User: I have an antibody Fv designed against a DUF202 domain-containing protein from Luteitalea sp.

The target sequence is: MNRTLLLFWLRRFAIIFVSAGLGLGLVERAQQGSAASYASVVAWSALAAGVAASLATYWAYKRSCALPPRSSDGKS

The starting design is: VH: QVQLKQSGPGLVQPGGSLSITCTVSGFSLTGHAVHWVRQSPGKGLEWLGVIDLEGFADYNTPFTSRLSINKDNSKSQVFFKMNSLQSNDTAIYYCARQASIIDDYLDYWGQGTLVTVSA VL: DIQMTQSPVILSVSPGERVSFSCRASQSVSNNLHWYQQRTNGSPRLLIKYANQLVSGIPSRFSGSGSGTDFTLSINSVESEDIADYYCQQSYLGPMTFGAGTKLELK

Co-folded model of the target and the binder:
């Protein structure tokens, strides 16, 4: 198991899952009141978090393949 | 040209502290984890810990109480500090780059820092 | 922790001979096994990644094989510059662990 990869992905997933869950959960509560169903909120939040965490991991990988940025002075 | 350059050799009294700076060039510390590995006659190559892209460190279990790894992305420097050194901590200490977030092999290594703990 | 056992401790060969280095893991490490070369007074140098993938810039006389618990590094025609210690390292399960190494020397 690549521990660095796993921890990076999990931190991203957790942040996005909580944020999306709170946002979608508040919308569901506002629209449905006491009849709100949070199973769909959890499912969509997990899907969004999984996709976003995977995209963030891909971007981190692409960044590691890039040449280092040069300083604003135009020299090494 | 990827390079990891380590601060020079150290002589440490028993119970003393060790500090090594690994200065990197040719890549960004925001894109690569940096590992620390030591090499001693008694235990050979031994993994000590890692600092990841985001600055979180993880340590091998025997060292969790006395090892600290930090970095400064803007200076391209990784800092290794170990406390309470004893004679069996005499070793060559290396910093090494993890190839990517996905690829966890160590593709570039520093020149090593010889640390001698006087016995 | 996963124990990595390398054998033999020393290999003595003549230039031009084929040589093989053995590495055995105490449990499966899949293909997360990497080979390093260390010349006298030098730092480790990555040779083979993921059991059998030759790293860019490494001579093609080096090759790797195996998966799971048993791995082999081979040099098909040893040259004098290949005198070094050779280490296997697993990255499958933390902490990363290294074999004790095999010393290659010329007769």
């Amino acid at each position: 198991m690549n521990r660095t990869l796993l921890l990076f992905w999990l931190r991203r997933f957790a942040i996005i899952f909580v944020s999306a869950g709170l946002g979608l959960g508040l919308v569901e509560r506002a629209q449905q009141g006491s009849a709100a169903s949070y199973a769909s909120v959890v499912a969509w939040s997990a899907l969004a978090a999984g996709v976003a965490a995977s995209l963030a991991t891909y971007w981190a990988y692409k960044r590691s393949c890039a040449l280092p940025p040069r300083s604003s002075d135009g020299k090494s | 040209q990827v390079q990891l350059k380590q601060s020079g050799p150290g002589l440490v009294q028993p119970g003393g502290s060790l500090s090594i700076t690994c200065t990197v060039s040719g890549f960004s510390l925001t894109g690569h984890a940096v590992h620390w590995v030591r090499q001693s006659p008694g235990k050979g190559l031994e993994w000590l810990g890692v600092i990841d892209l985001e600055g979180f460190a993880d340590y091998n279990t025997p060292f969790t109480s006395r090892l600290s790894i930090n970095k400064d992305n803007s200076k391209s420097q990784v800092f290794f500090k170990m406390n309470s050194l004893q004679s069996n901590d005499t070793a060559i200490y290396y910093c090494a780059r993890q190839a990517s977030i996905i690829d966890d092999y160590l593709d570039y290594w520093g020149q090593g820092t010889l640390v001698t703990v006087s016995a | 922790d996963i124990q990595m056992t390398q054998s033999p401790v020393i290999l003595s060969v003549s230039p031009g001979e084929r040589v093989s280095f053995s590495c055995r893991a105490s449990q499966s490490v899949s293909n997360n096994l990497h080979w390093y070369q260390q010349r006298t007074n030098g730092s480790p140098r990555l040779l083979i990644k993921y059991a059998n993938q030759l790293v860019s810039g490494i001579p093609s006389r080096f090759s790797g094989s195996g998966s799971g618990t048993d791995f082999t590094l081979s040099i098909n025609s040893v040259e004098s510059e290949d005198i070094a210690d050779y280490y296997c390292q697993q990255s499958y399960l933390g902490p990363m662990t290294f074999g004790a190494g095999t010393k290659l020397e010329l007769k």

How does it sit on the target?

Advisor: Every structure and outcome here is computed, with none measured by experiment. Numbering is sequential along each chain; binder residues carry VH or VL, and all others are the target's.

CDR-H2 faces a positively charged helical surface. VH Asp52 forms a salt bridge with target Arg11, VH Glu54 with Arg11 and Arg12, and VH Asp58 with Arg3. VH Leu53 and Glu54 rest against Phe8, and VH Phe56 against Arg11.

In CDR-H3, VH Ile101 nestles among target Leu5, Phe8, Ala60 and Tyr61, while VH Ser100 and Ile102 also touch Tyr61. The backbones of both isoleucines hydrogen-bond to Asn2, which VH Asp104 also contacts, and VH Gln98 hydrogen-bonds to Thr4. Elsewhere, VH His32 meets target Ser64 and VL Tyr92 meets Met1.

User: Is the variant with VH H32N and VL S30G predicted to bind more strongly?

Advisor: No, predicted binding is comparable, and the starting design stays. VH His32 touches target Ser64 and hydrogen-bonds to its backbone; asparagine keeps the touch but loses the bond, which suggests that bond is dispensable. VL position 30 has no lasting target contact as either serine or glycine.

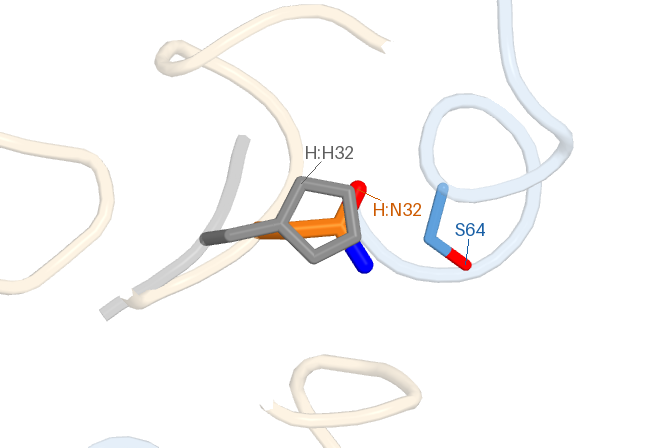
VH H32N beside target Ser64, with the old side chain gray, the new one orange and target residues blue, as in all the close-ups. In every panel, a dashed line is a polar contact in that particular model; some don't hold up in repeat predictions, and the text doesn't count them.

User: Should VH D58N be avoided?

Advisor: Yes, predicted binding drops sharply. VH Asp58 lies against target Arg3 and forms a salt bridge with it, whereas the asparagine variant cannot be placed reliably. The side chains are nearly the same size, so the missing negative charge is the likely cause.

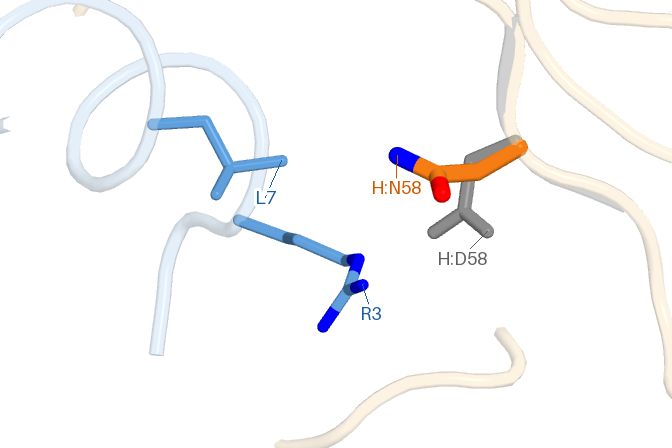
VH D58N laid onto the earlier design's pose, with target Arg3 and Leu7.

User: Is VH S100P with VL S91T a favourable change?

Advisor: No, it is predicted to be unfavourable. VH Ser100 leans on target Tyr61, VL Ser91 only grazes Met1, and the variant has no trustworthy placement. Proline restricts the backbone and might distort CDR-H3, but its effect cannot be separated from the threonine's.

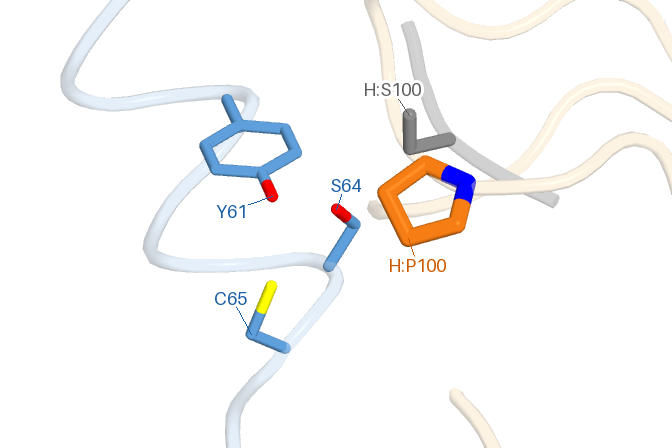
VH S100P laid onto the earlier design's pose, with target Tyr61, Ser64 and Cys65.

User: Is binding better after VH T30S, or not?

Advisor: Not better; it is predicted to be about the same, so the starting design remains. Threonine and serine both just brush target Arg63, and the methyl group that distinguishes them seems to contribute little.

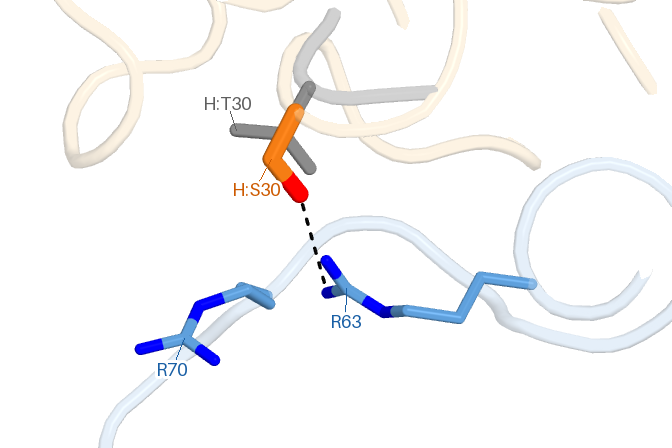
VH T30S with target Arg63 and Arg70.

User: How would you tag VL Y92L: better, worse or tie?

Advisor: A predicted tie, and it is not kept. Both residues make a backbone-to-backbone hydrogen bond with target Met1. That bond needs no aromatic ring, which probably explains why leucine serves equally well.

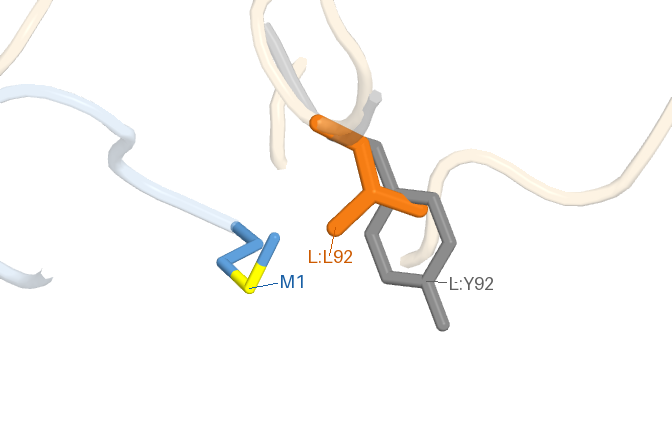
VL Y92L beside target Met1.

User: Do VH I101E and VL S91M together strengthen or weaken the complex?

Advisor: They weaken it greatly in the prediction. VH Ile101 sits among target Leu5, Phe8, Ala60 and Tyr61, while VL Ser91 hardly reaches Met1. The variant's binding position is uncertain. Putting a charge into such a hydrophobic patch is usually costly, so glutamate is the likelier culprit, though methionine may contribute.

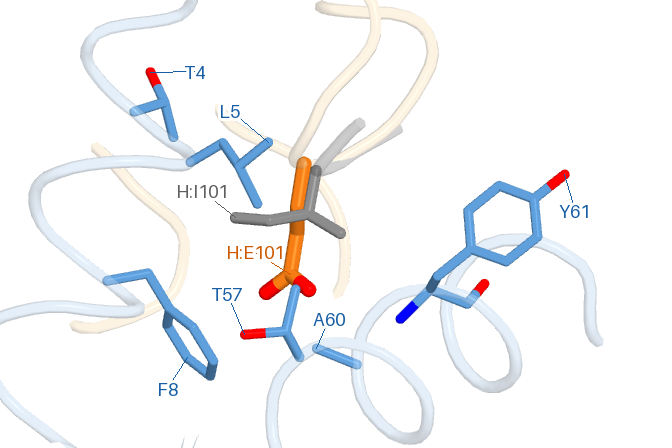
VH I101E laid onto the earlier design's pose, with target Thr4, Leu5, Phe8, Thr57, Ala60 and Tyr61.

User: Is the VH H32Y variant predicted to bind more strongly?

Advisor: No, it is predicted to bind more weakly. Histidine fits against target Ser64, but with tyrosine no dependable pose emerges. Since the smaller asparagine is tolerated in a paired change, bulk seems a likelier problem than the loss of histidine's hydrogen bond.

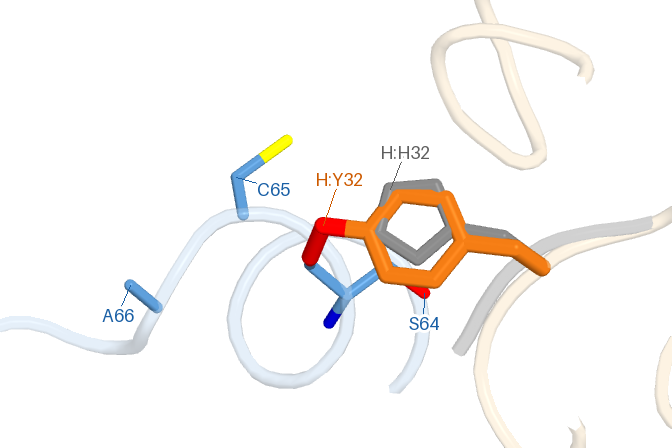
VH H32Y with target Ser64, Cys65 and Ala66.

User: Should VH G31T with VH E54Y be avoided?

Advisor: Yes, predicted binding falls steeply, and the variant cannot be positioned with confidence. VH Gly31 only skims target Ser64, whereas VH Glu54 touches Phe8 and pairs with Arg11 and Arg12. Tyrosine cannot form those salt bridges, a plausible cause, although threonine could also strain a backbone suited to glycine.

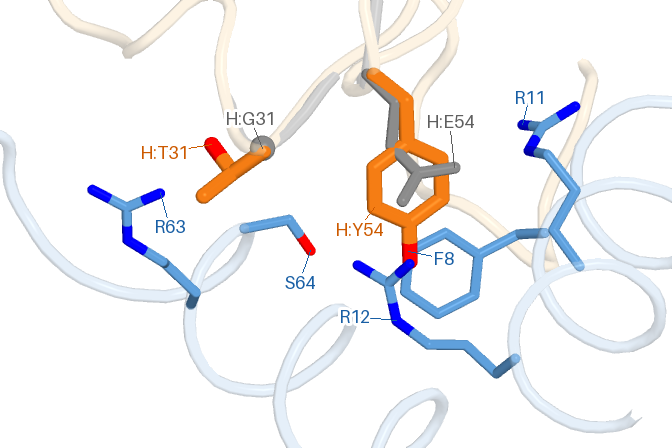
VH E54Y and VH G31T laid onto the earlier design's pose, with target Phe8, Arg11, Arg12, Arg63 and Ser64.

User: Is VH G31H with VH Q98Y favourable?

Advisor: No, the prediction is unfavourable, with no reliable arrangement for the complex. Both mutations add bulk, one beside target Ser64 and the other where VH Gln98 hydrogen-bonds to Thr4. Crowding or loss of that bond could be responsible, and this round cannot separate the two positions.

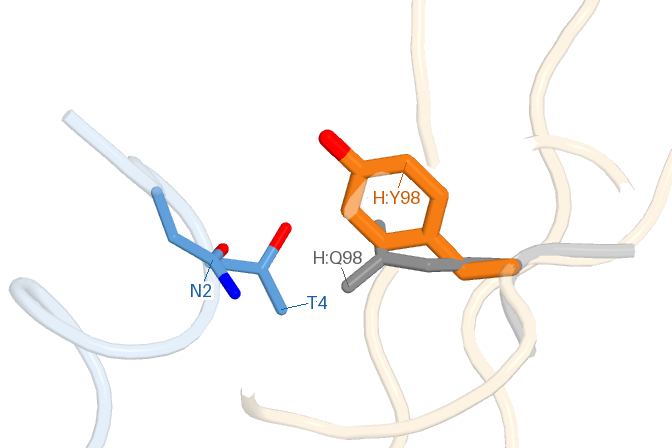
VH Q98Y laid onto the earlier design's pose, with target Asn2 and Thr4.

User: Is binding better after VH E54D, or not?

Advisor: Better, yes, by prediction, and this becomes the best design so far. Aspartate keeps glutamate's contact with target Phe8 and its salt bridges to Arg11 and Arg12, while VH Ile101 loses touch with Ala60. These contacts don't explain the gain. Perhaps the shorter, less flexible side chain gives up less freedom when it pairs with the arginines.

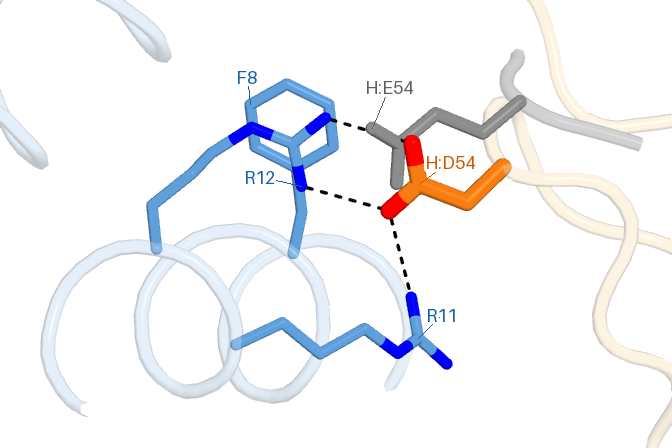
VH E54D with target Phe8, Arg11 and Arg12.

User: Building on that, is VL L93G with VL G94Y better, worse or a tie?

Advisor: Better in the prediction, and both mutations join VH Asp54 in the best design so far. VL position 93 only grazes target Met1 before and after. VL Gly94 has no stable contact, but tyrosine there lies against Arg3. VH Asp52 also gains contact with Thr4, and VH Ile101 regains Ala60.

An aromatic ring is a good partner for arginine's flat, charged end, so the tyrosine may drive the gain. The new glycine might help the loop accommodate it, however, and neither mutation is tested alone.

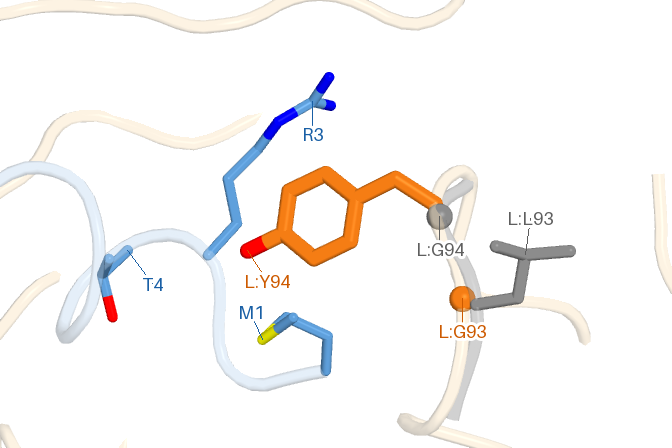
VL G94Y and VL L93G with target Met1, Arg3 and Thr4.

User: On this background, does VH D58N strengthen or weaken the complex?

Advisor: It is predicted to weaken it. The salt bridge to target Arg3 disappears, and asparagine only brushes Arg3 and Leu7. VH Asp52 loses Thr4, although VH Asp54 gains close contact with Arg11. The drop is smaller than on the starting design, but Arg3 still seems to need an acidic partner, even with VL Tyr94 beside it.

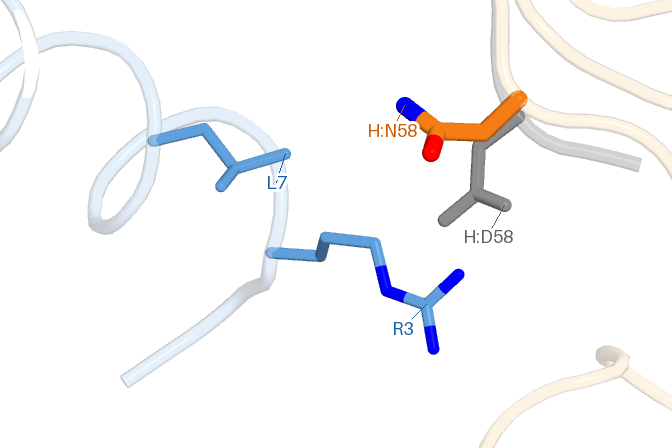
VH D58N with target Arg3 and Leu7.

User: Is the variant with VH D54N and VH D58Y predicted to bind more strongly?

Advisor: No, far more weakly, and its predicted placement is unreliable. These mutations remove the charges that pair with target Arg11 and Arg12 and with Arg3, respectively. Their separate shares are unknown, but the result fits the other losses seen when a CDR-H2 acid becomes neutral.

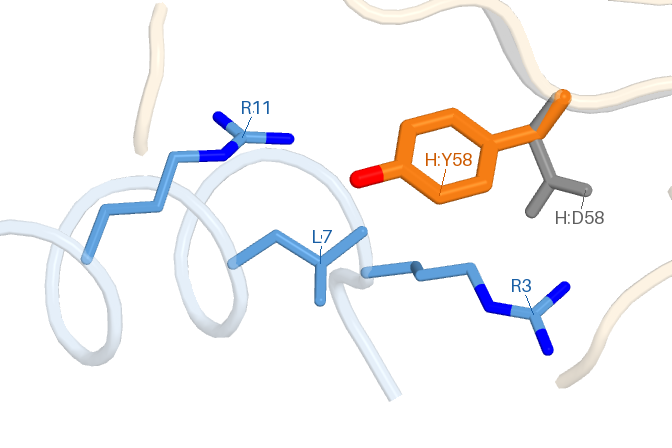
VH D58Y laid onto the earlier design's pose, with target Arg3, Leu7 and Arg11.

User: Should VH D54E with VH I102V be avoided?

Advisor: Yes, predicted binding drops. VH Glu54 retains the contacts with target Phe8, Arg11 and Arg12, and VH Val102 retains the backbone bond to Asn2 and the contact with Tyr61. Only VH Asp52's touch on Thr4 is lost, so the contacts explain little. Undoing the earlier aspartate gain may be enough, though the smaller valine could also matter.

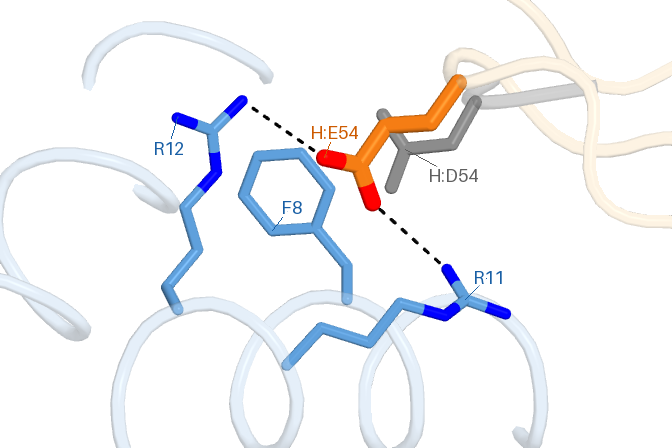
VH D54E with target Phe8, Arg11 and Arg12.

User: Is VH I102Y a favourable change?

Advisor: Yes, it is predicted to be favourable, and it is added to the best design so far. Tyrosine keeps isoleucine's backbone bond to target Asn2 and its contact with Tyr61. It also reaches Leu5 and Thr57 and hydrogen-bonds to the backbone of Tyr58, while VH Ile101 trades Ala60 for Thr57. The ring probably fills space that isoleucine leaves open, with its hydroxyl supplying a polar anchor.

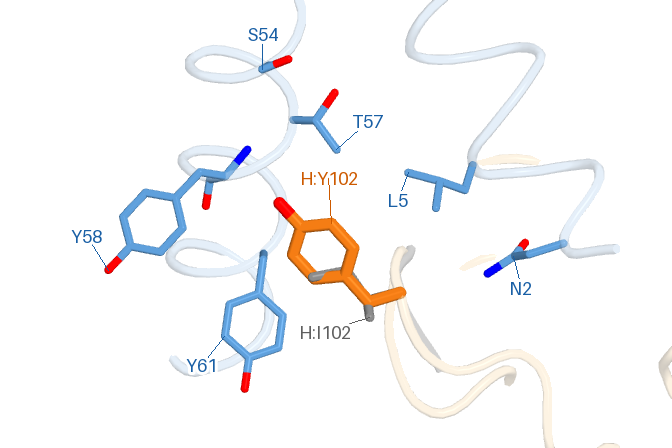
VH I102Y with target Asn2, Leu5, Ser54, Thr57, Tyr58 and Tyr61.

User: With that tyrosine in place, is binding better after VH D54E alone, or not?

Advisor: Not better; it is predicted to be worse, so aspartate stays. Glutamate still touches target Phe8 and pairs with Arg11 and Arg12, but neighbouring VH Leu53 loses its contact with Phe8. The longer side chain may nudge the loop out of its best fit. With charge unchanged, length appears to matter here.

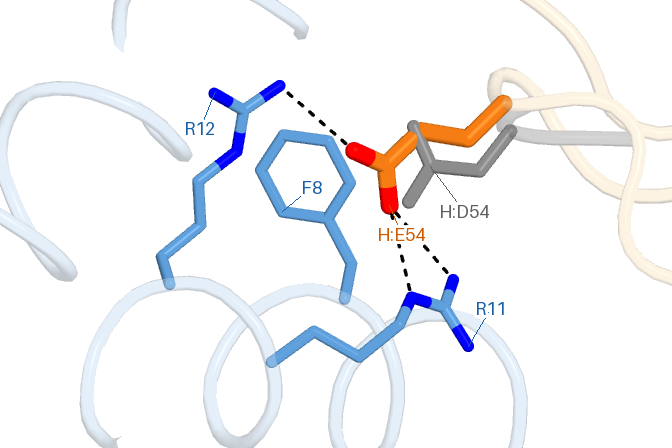
VH D54E with target Phe8, Arg11 and Arg12.

User: Which design is best overall?

Advisor: The one carrying VH E54D, VH I102Y, VL L93G and VL G94Y. It is predicted to bind far better than the starting design, with moderate confidence in the modelled interface, which also includes a hydrogen bond from the VH Thr30 backbone to target Arg63.

Its sequence is: VH: QVQLKQSGPGLVQPGGSLSITCTVSGFSLTGHAVHWVRQSPGKGLEWLGVIDLDGFADYNTPFTSRLSINKDNSKSQVFFKMNSLQSNDTAIYYCARQASIYDDYLDYWGQGTLVTVSA VL: DIQMTQSPVILSVSPGERVSFSCRASQSVSNNLHWYQQRTNGSPRLLIKYANQLVSGIPSRFSGSGSGTDFTLSINSVESEDIADYYCQQSYGYPMTFGAGTKLELK

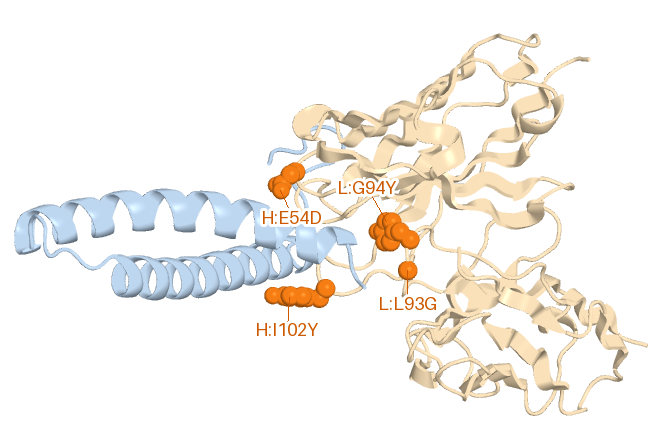
The whole final complex, with the target pale blue, the binder pale orange and side chains that differ from the start as orange spheres.

User: What does this target want from a binder?

Advisor: The predictions favour acids facing its arginines: VH Asp58 for Arg3, VH Asp52 for Arg11, and aspartate over glutamate at VH 54 for Arg11 and Arg12. VL Tyr94 beside Arg3 is favoured too, at least together with VL Gly93.

For the target's patch around Leu5, Phe8, Thr57 and Tyr61, they favour hydrophobic VH Ile101 and the larger VH Tyr102, which both packs and hydrogen-bonds, with the CDR-H3 backbone holding Asn2. VH 30, VL 30 and VL 92 tolerate the substitutions tried.

They disfavour neutralising VH 54 or 58 and putting tyrosine at VH 32. On the weaker evidence of paired mutations, they also argue against a charge at VH 101, proline at VH 100, and added bulk at VH 31 or 98.